# Stepwise changes to a minibinder against a DUF3368 domain-containing protein

The target was a DUF3368 domain-containing protein from Spirosomataceae.

Target sequence: MPEVLVVSDTSSIILLDKIGEIEILNKCFDKVYTTPIVAREFGISLPVWITVQETRNKIQQEKLNAIMDAGEASVLALASELGECYVLIDDNKARRYAEAVSQKYVGTLGLILRAKRLGVISTVRPLLEKIKKTDFWASESLYELILEEAGE

Starting binder sequence: GPSAEEILEKAIKEVKEGNLSKKEVMELAGFIKVLVEENSEDEEVKDESFKELLKEFNSLVEERMSQ

This is the structural model for those sequences.
């Protein structure tokens, strides 16, 4: 079976750490990558199972950085080098780019739904309640959609 | 740095030169799409000459992606 890879951005790692659920990444994906820029922005040691990998195509990364944050640019640039993978991003600008280039992506709430569908967690509602207590923003309609898709 | 129009003109030239792979053309198109969206209130982007360049660019991309 093919490996399922993800490249994660700063805000997603920070949020998962804040709610005590960073291990969801490791359980939902076969390999978890990020970039040196993201690792630096996170500011403390990352779990050892997150591979920090430098992009080879610095020109593409710098071009993207002209229209989005450096962390997001590095993550999208790395994803383009890894072949089939997901990018974990919540920022609308980065998502629009991913869509335009047919790069698969998942958001934080989508990751929680994936975790339930994979049997990593039994219910999404307790995690959604933790997320609501952070500064993470999502519309109520999105929370309702996640609950509906989860059958909760 | 370069203006949105200069960036778009360079992008048109790069696609016309024919040296970009389909993946590279798609990435360039995605970059231009986001650039335009983020600068949509800019008078340069609203200008008719810019809109004509954007139409030309999108046509070139469609042509290349259909091959």

All structures and effects on binding described here were computed, not measured.

## Step 1: M26K + E27H + L35N

All three changes lay in the binder's second helix, where M26 rested against target V101, E27 grazed target Q60, S80, Y97 and V101, and L35 leaned on target I67. Predicted affinity decreased sharply, and the starting design remained the parent sequence. The variant could not be placed reliably on the target. Losing a hydrophobic partner for I67 or the charge at position 27 may have mattered, but the effects could not be separated.

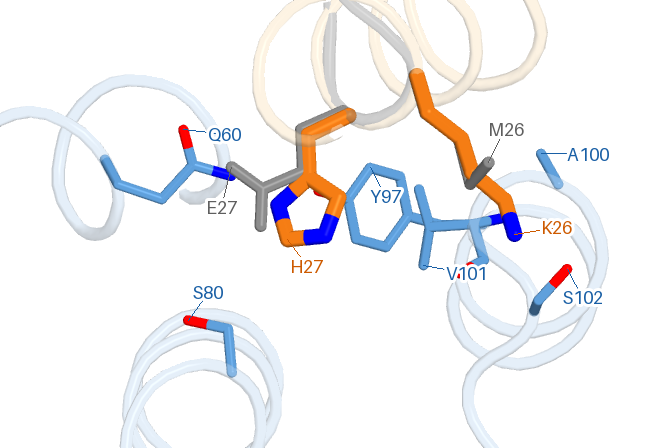
M26K and E27H overlaid on the parent pose near target Q60, S80, Y97 and V101, with old side chains gray, new ones orange and target residues blue. Each close-up shows one of several predicted models, with close polar atoms joined by dashes; some don't hold up in repeat predictions, and the text doesn't count them.

## Step 2: K23I

Binder K23, in the same helix, donated a hydrogen bond to the backbone of target S80. With isoleucine there, computed binding went down steeply, and the change was discarded. No dependable binding mode emerged. Isoleucine is shorter than lysine and has no side-chain donor, suggesting that the bond to S80 helped anchor this end of the helix.

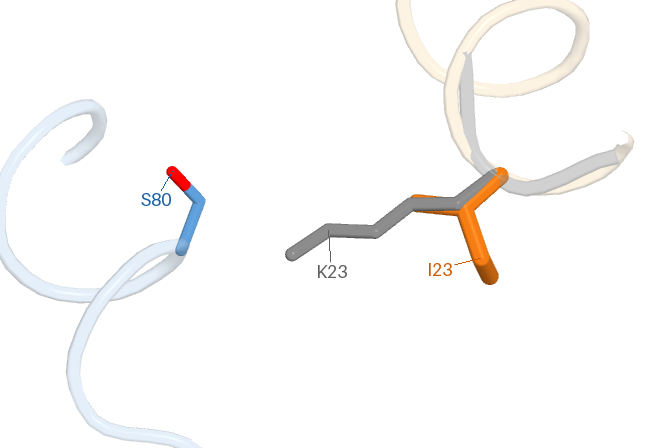
K23I overlaid on the parent pose beside target S80.

## Step 3: E27I

This step altered only binder E27, which lightly touched target Q60, S80, Y97 and V101. The variant was predicted to bind much worse and was not kept. Its position on the target was uncertain. Such light contacts did not explain so large a loss, although the glutamate's negative charge may have suited a target surface that includes K63.

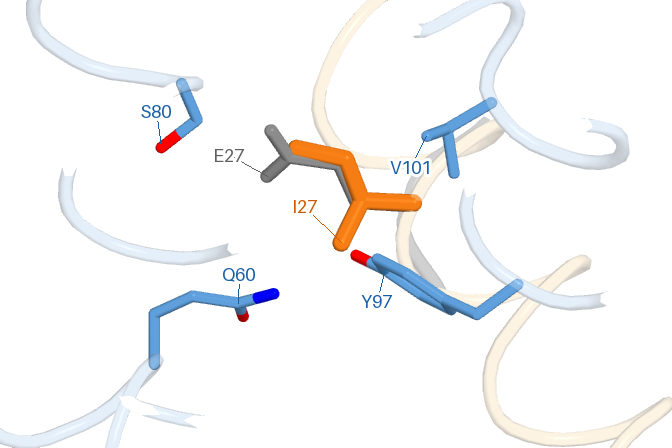
E27I overlaid on the parent pose among target Q60, S80, Y97 and V101.

## Step 4: E38D

Farther along the helix, binder E38 lay against target K93 and formed salt bridges with K93 and R96. Shortening it to aspartate left predicted affinity essentially unchanged, so E38 stayed. D38 preserved the packing and salt bridge with K93 but no longer paired with R96. That pairing apparently added little, as is common for solvent-exposed charges.

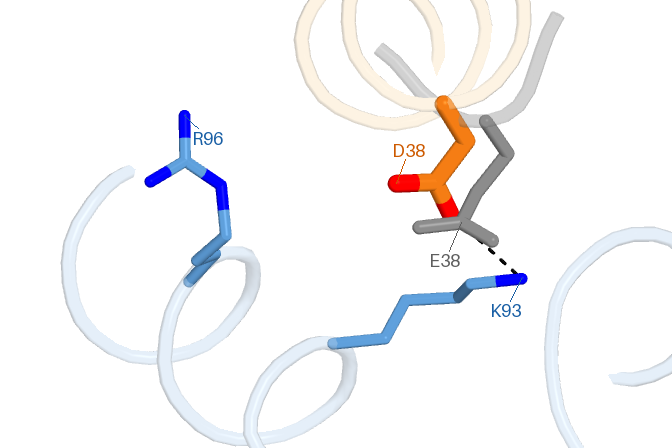
E38D with target K93 and R96.

## Step 5: F31E

The ring of binder F31 sat against target K63 and I67. Its replacement by glutamate was computed to be strongly unfavorable and was rejected. The complex had no well-defined arrangement. Glutamate could in principle pair with K63, but it is a poor substitute for a ring covering nonpolar surface, and the original docking probably relied on that cover.

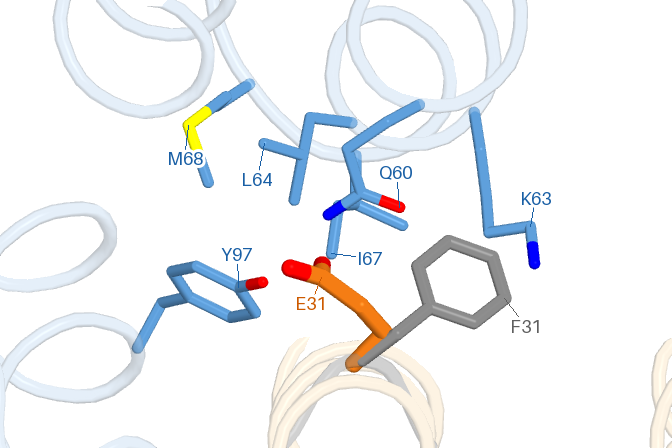
F31E overlaid on the parent pose near target K63, L64, I67 and Y97.

## Step 6: E27R + F31L + E37L

In the binder, E27 skimmed target Q60, S80, Y97 and V101, F31 contacted target K63 and I67, and E37 made a salt bridge with target R96. Computed binding went down, and the parent sequence was retained. No placement of the variant was trustworthy. A charge reversal, a smaller hydrophobic side chain and the removal of a salt-bridging group came together, and any of them could have contributed.

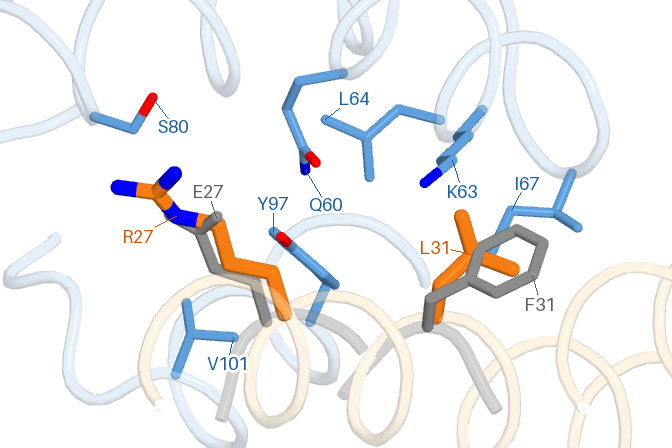
E27R and F31L near target Q60, K63, I67 and Y97.

## Step 7: M26R

Binder M26, which lay on target V101, was changed to arginine. The variant was predicted to bind about as well as the parent sequence and was not adopted. R26 still met V101, and binder L28 gained a contact with target K63. The aliphatic stem of arginine probably stood in for methionine, which also suggested that positive charge here was not the main problem in step 1.

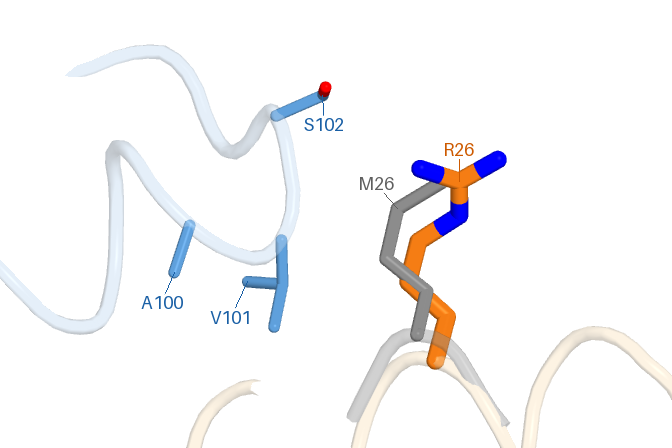
M26R beside target A100, V101 and S102.

## Step 8: K33L

Binder K33, also on the second helix, only brushed target A100. Leucine was computed to be favorable, and this variant became the parent sequence. L33 made light contact with target R96 and A100, while binder E38 lost its salt bridges to K93 and R96. The contacts alone did not account for the gain. Removing a positive charge near R96 and offering a nonpolar surface instead was a plausible explanation.

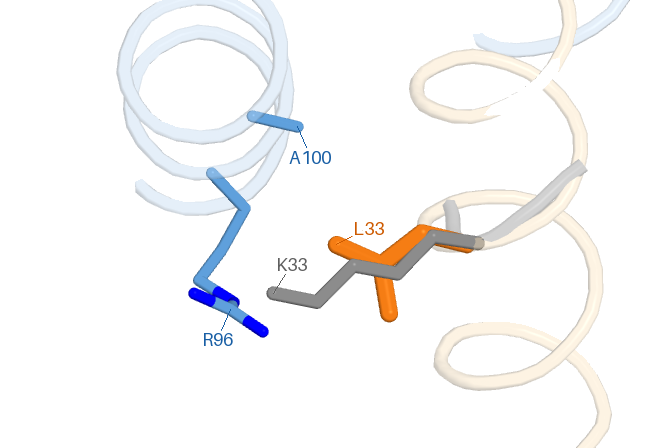
K33L with target R96 and A100.

## Step 9: F31E

Glutamate was again substituted for binder F31, the partner of target K63 and I67, now with L33 present. Computed binding stayed about level, and F31 was retained. However, the binder adopted a different pose, in which E31 had no persistent contact with the target. The result therefore did not show that glutamate fitted the original site. As in step 5, the original docking was not recovered without the ring.

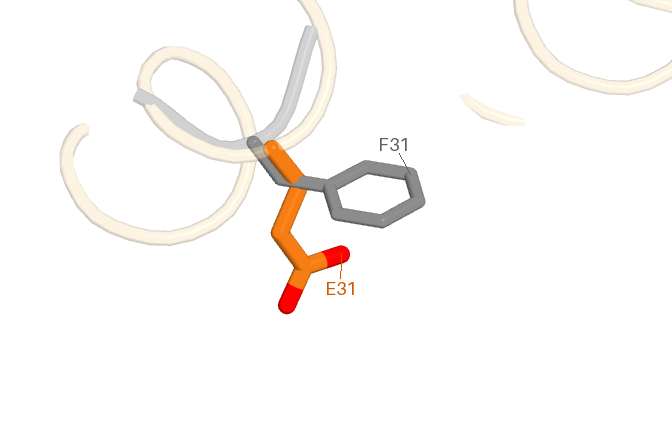
F31E with the earlier binder overlaid on the new pose, where no target residue is near enough to be drawn.

## Step 10: G30A

Binder G30 lay mid-helix, in marginal contact with target Y97, A100 and V101. Adding a methyl group had no clear effect on predicted affinity, and the change was not carried forward. A30 settled against Y97 and A100. There was evidently room for alanine, which also suits a helix better than glycine, but the extra contact was seemingly too modest to matter alone.

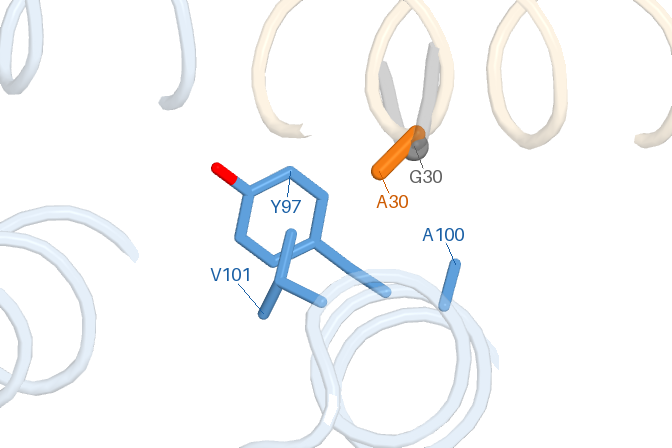
G30A facing target Y97, A100 and V101.

## Step 11: G30Y

Binder G30, just within reach of target Y97, A100 and V101, was next changed to tyrosine. Predicted affinity decreased greatly, leaving the parent sequence in place. The variant found no credible fit on the target. Since alanine had been tolerated, size was the likely cause: the helix passes close to the target here, and a ring would push the two apart.

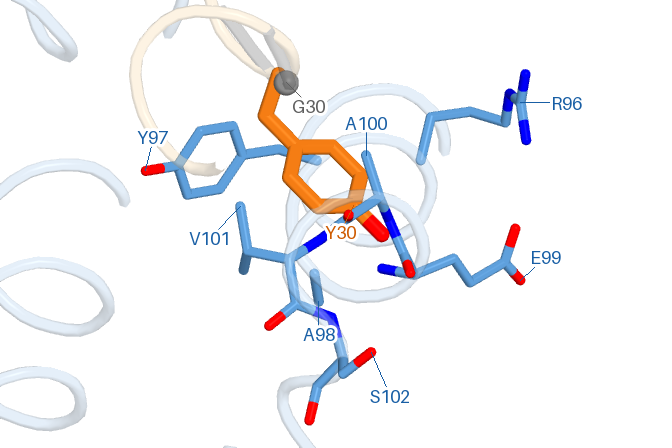
G30Y overlaid on the parent pose near target R96, Y97, A100 and V101.

## Step 12: L33M

Binder L33, which touched target R96 and A100 only lightly, was exchanged for methionine. The variant was predicted to bind worse, so leucine stayed. M33 actually packed more fully against R96 and A100, and the contacts thus did not explain the decline. The more flexible methionine may have paid a higher price for being held in place.

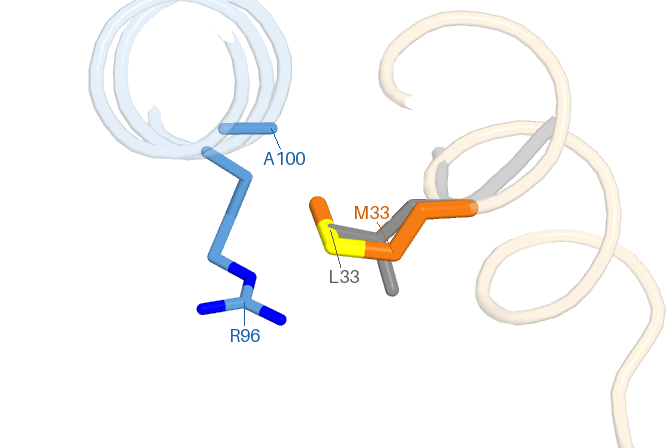
L33M with target R96 and A100.

## Step 13: L35R

Binder L35 made a hydrophobic contact with target I67. Arginine at this position was computed to be highly unfavorable and was dropped. The binding mode could not be established. A charged group probably made a poor neighbor for I67, particularly on a surface already bearing K63, K93 and R96. The polar L35N in step 1 may have failed for a related reason.

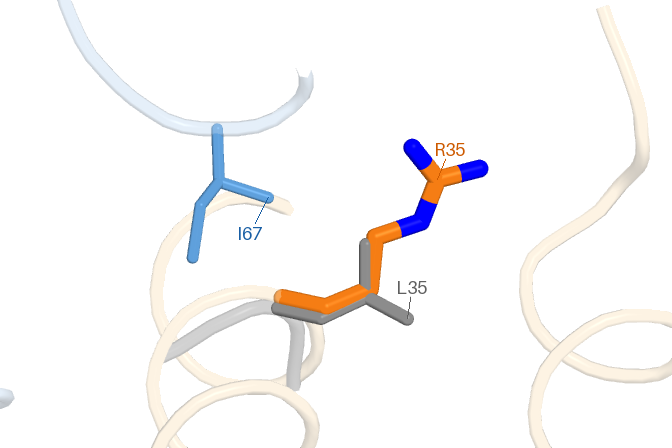
L35R overlaid on the parent pose beside target I67.

## Step 14: E27V

Valine replaced binder E27 and its glancing contacts with target Q60, S80, Y97 and V101. Computed binding went down markedly, and the parent sequence stood. The variant's docking was again unreliable. Valine and isoleucine are both β-branched and less suited to a helix, but the variants containing histidine or arginine here had also fared poorly, albeit with other changes present. Loss of the carboxylate was common to them all and may have been the cause.

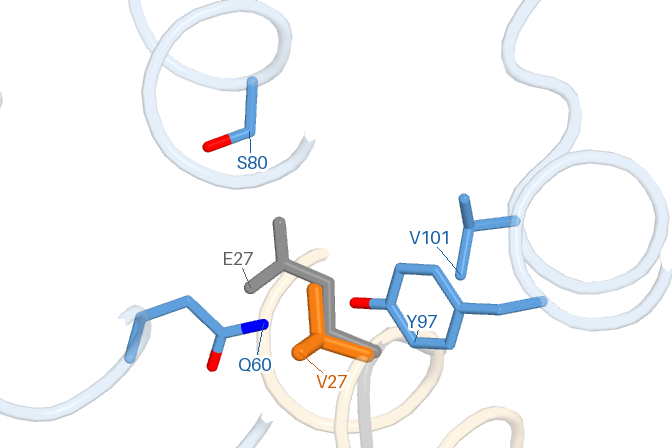
E27V overlaid on the parent pose among target Q60, S80, Y97 and V101.

## Step 15: M26L

Binder M26, the neighbor of target V101, was changed to leucine. The substitution was computed to be roughly neutral and was not retained. L26 lay against V101 just as methionine had. Together with M26R, this suggested that the contact needed some aliphatic surface but was indifferent to its exact shape.

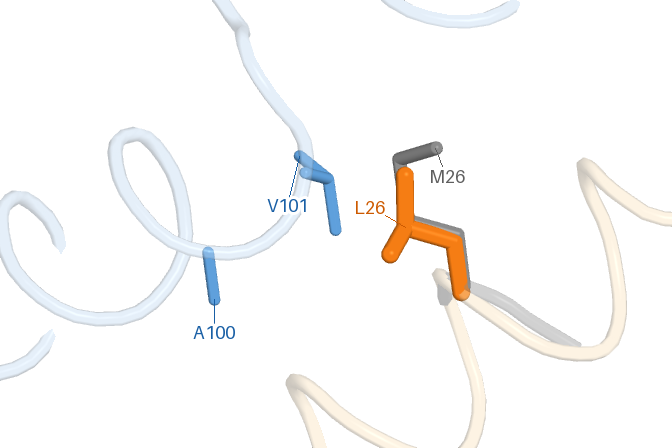
M26L beside target A100 and V101.

## Step 16: E38N

In the parent sequence, binder E38 rested on target K93 without its original salt bridges. With asparagine, predicted affinity increased, and the change joined K33L in the parent sequence. N38 kept the K93 contact and added a hydrogen bond to the backbone of target I67. An amide can donate to a backbone carbonyl, whereas a carboxylate cannot. This may explain why asparagine helped when the similarly sized aspartate, tried before K33L, had not.

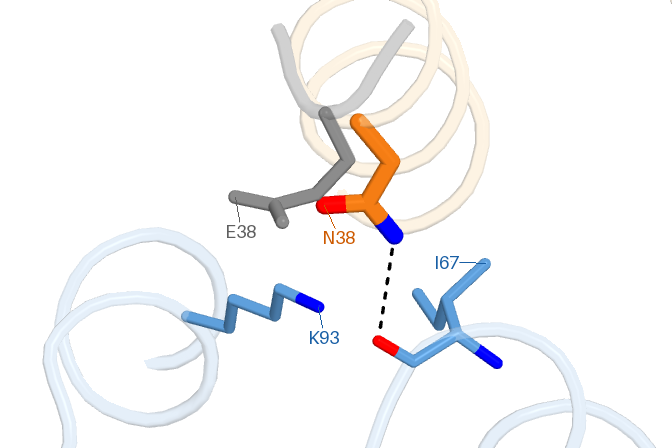
E38N with target I67 and K93.

## Step 17: M26Q + G30A + L35F

Before these changes, binder M26 contacted target V101, G30 grazed target Y97, A100 and V101, and L35 lay against target I67. Computed binding went up substantially, and all three were carried forward. Q26 kept the V101 contact while forming hydrogen bonds to the backbone of target A100 and to S102 in the adjoining loop. A30 nestled against Y97 and A100, F35 covered I67, and binder E37 now packed against target R96.

Glutamine may have added polar anchoring without sacrificing aliphatic contact, while phenylalanine offered I67 a broader nonpolar face. G30A had been neutral alone and the other changes were never isolated, so the gain could be credited only to the combination.

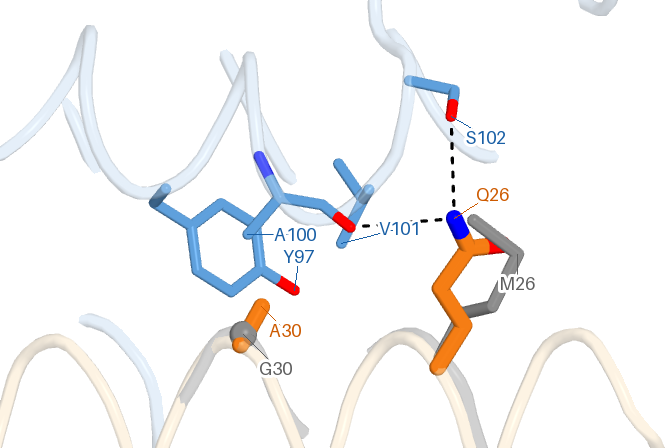
M26Q and G30A with target Y97, A100, V101 and S102.

## Step 18: L33A

Binder L33, by now packed against target R96, was shortened to alanine. The variant was predicted to bind far worse and was set aside. A33 made no lasting contact with the target, probably because a methyl group could not reach the stem of R96. This suggested that the benefit of K33L involved the leucine itself, beyond the removal of a charge.

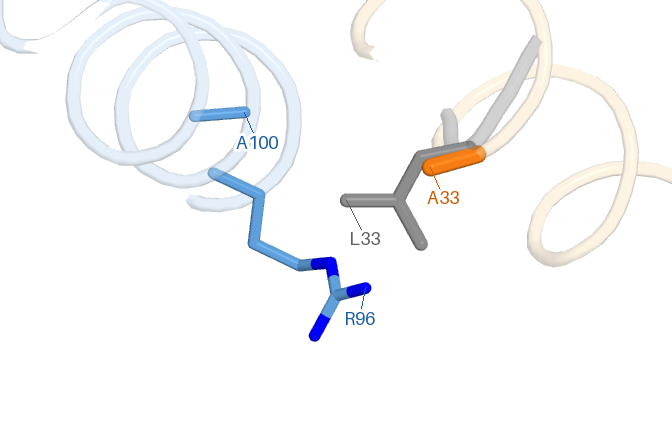
L33A with target R96 and A100.

## Final design and preferences of the target

The best design came from step 17 and carried M26Q + G30A + K33L + L35F + E38N. It was predicted to bind far better than the starting design, with a confidently modelled interface.

Final binder sequence: GPSAEEILEKAIKEVKEGNLSKKEVQELAAFILVFVENNSEDEEVKDESFKELLKEFNSLVEERMSQ

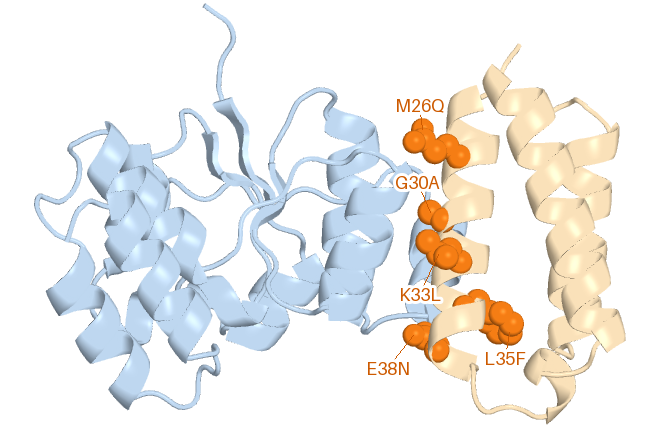
The whole final complex, with the target pale blue, the binder pale orange and side chains that differ from the start shown as orange spheres.

The predictions favored a single binder helix with a nonpolar center and polar anchors toward its ends. In the center, F31 covered target K63 and I67, the unvaried V34 met I67, R96 and Y97, and a hydrophobic residue at 35, finally phenylalanine, lay on I67. Position 30 needed to be small to fit against Y97 and A100. Beside R96, leucine at 33 was preferred to lysine, methionine and alanine.

Around this center, the favored design used K23 to bond to the backbone of target S80, Q26 to reach A100 and S102, E37 to pair with R96, and N38 to bond to the backbone of I67. Position 26 also tolerated methionine, leucine or arginine against V101, whereas glutamate was best left at 27 despite its sparse contacts. The predictions argued against losing the donor at 23, placing β-branched residues at 27, adding a bulky ring at 30, introducing glutamate at 31 or arginine at 35, and shortening the side chain at 33.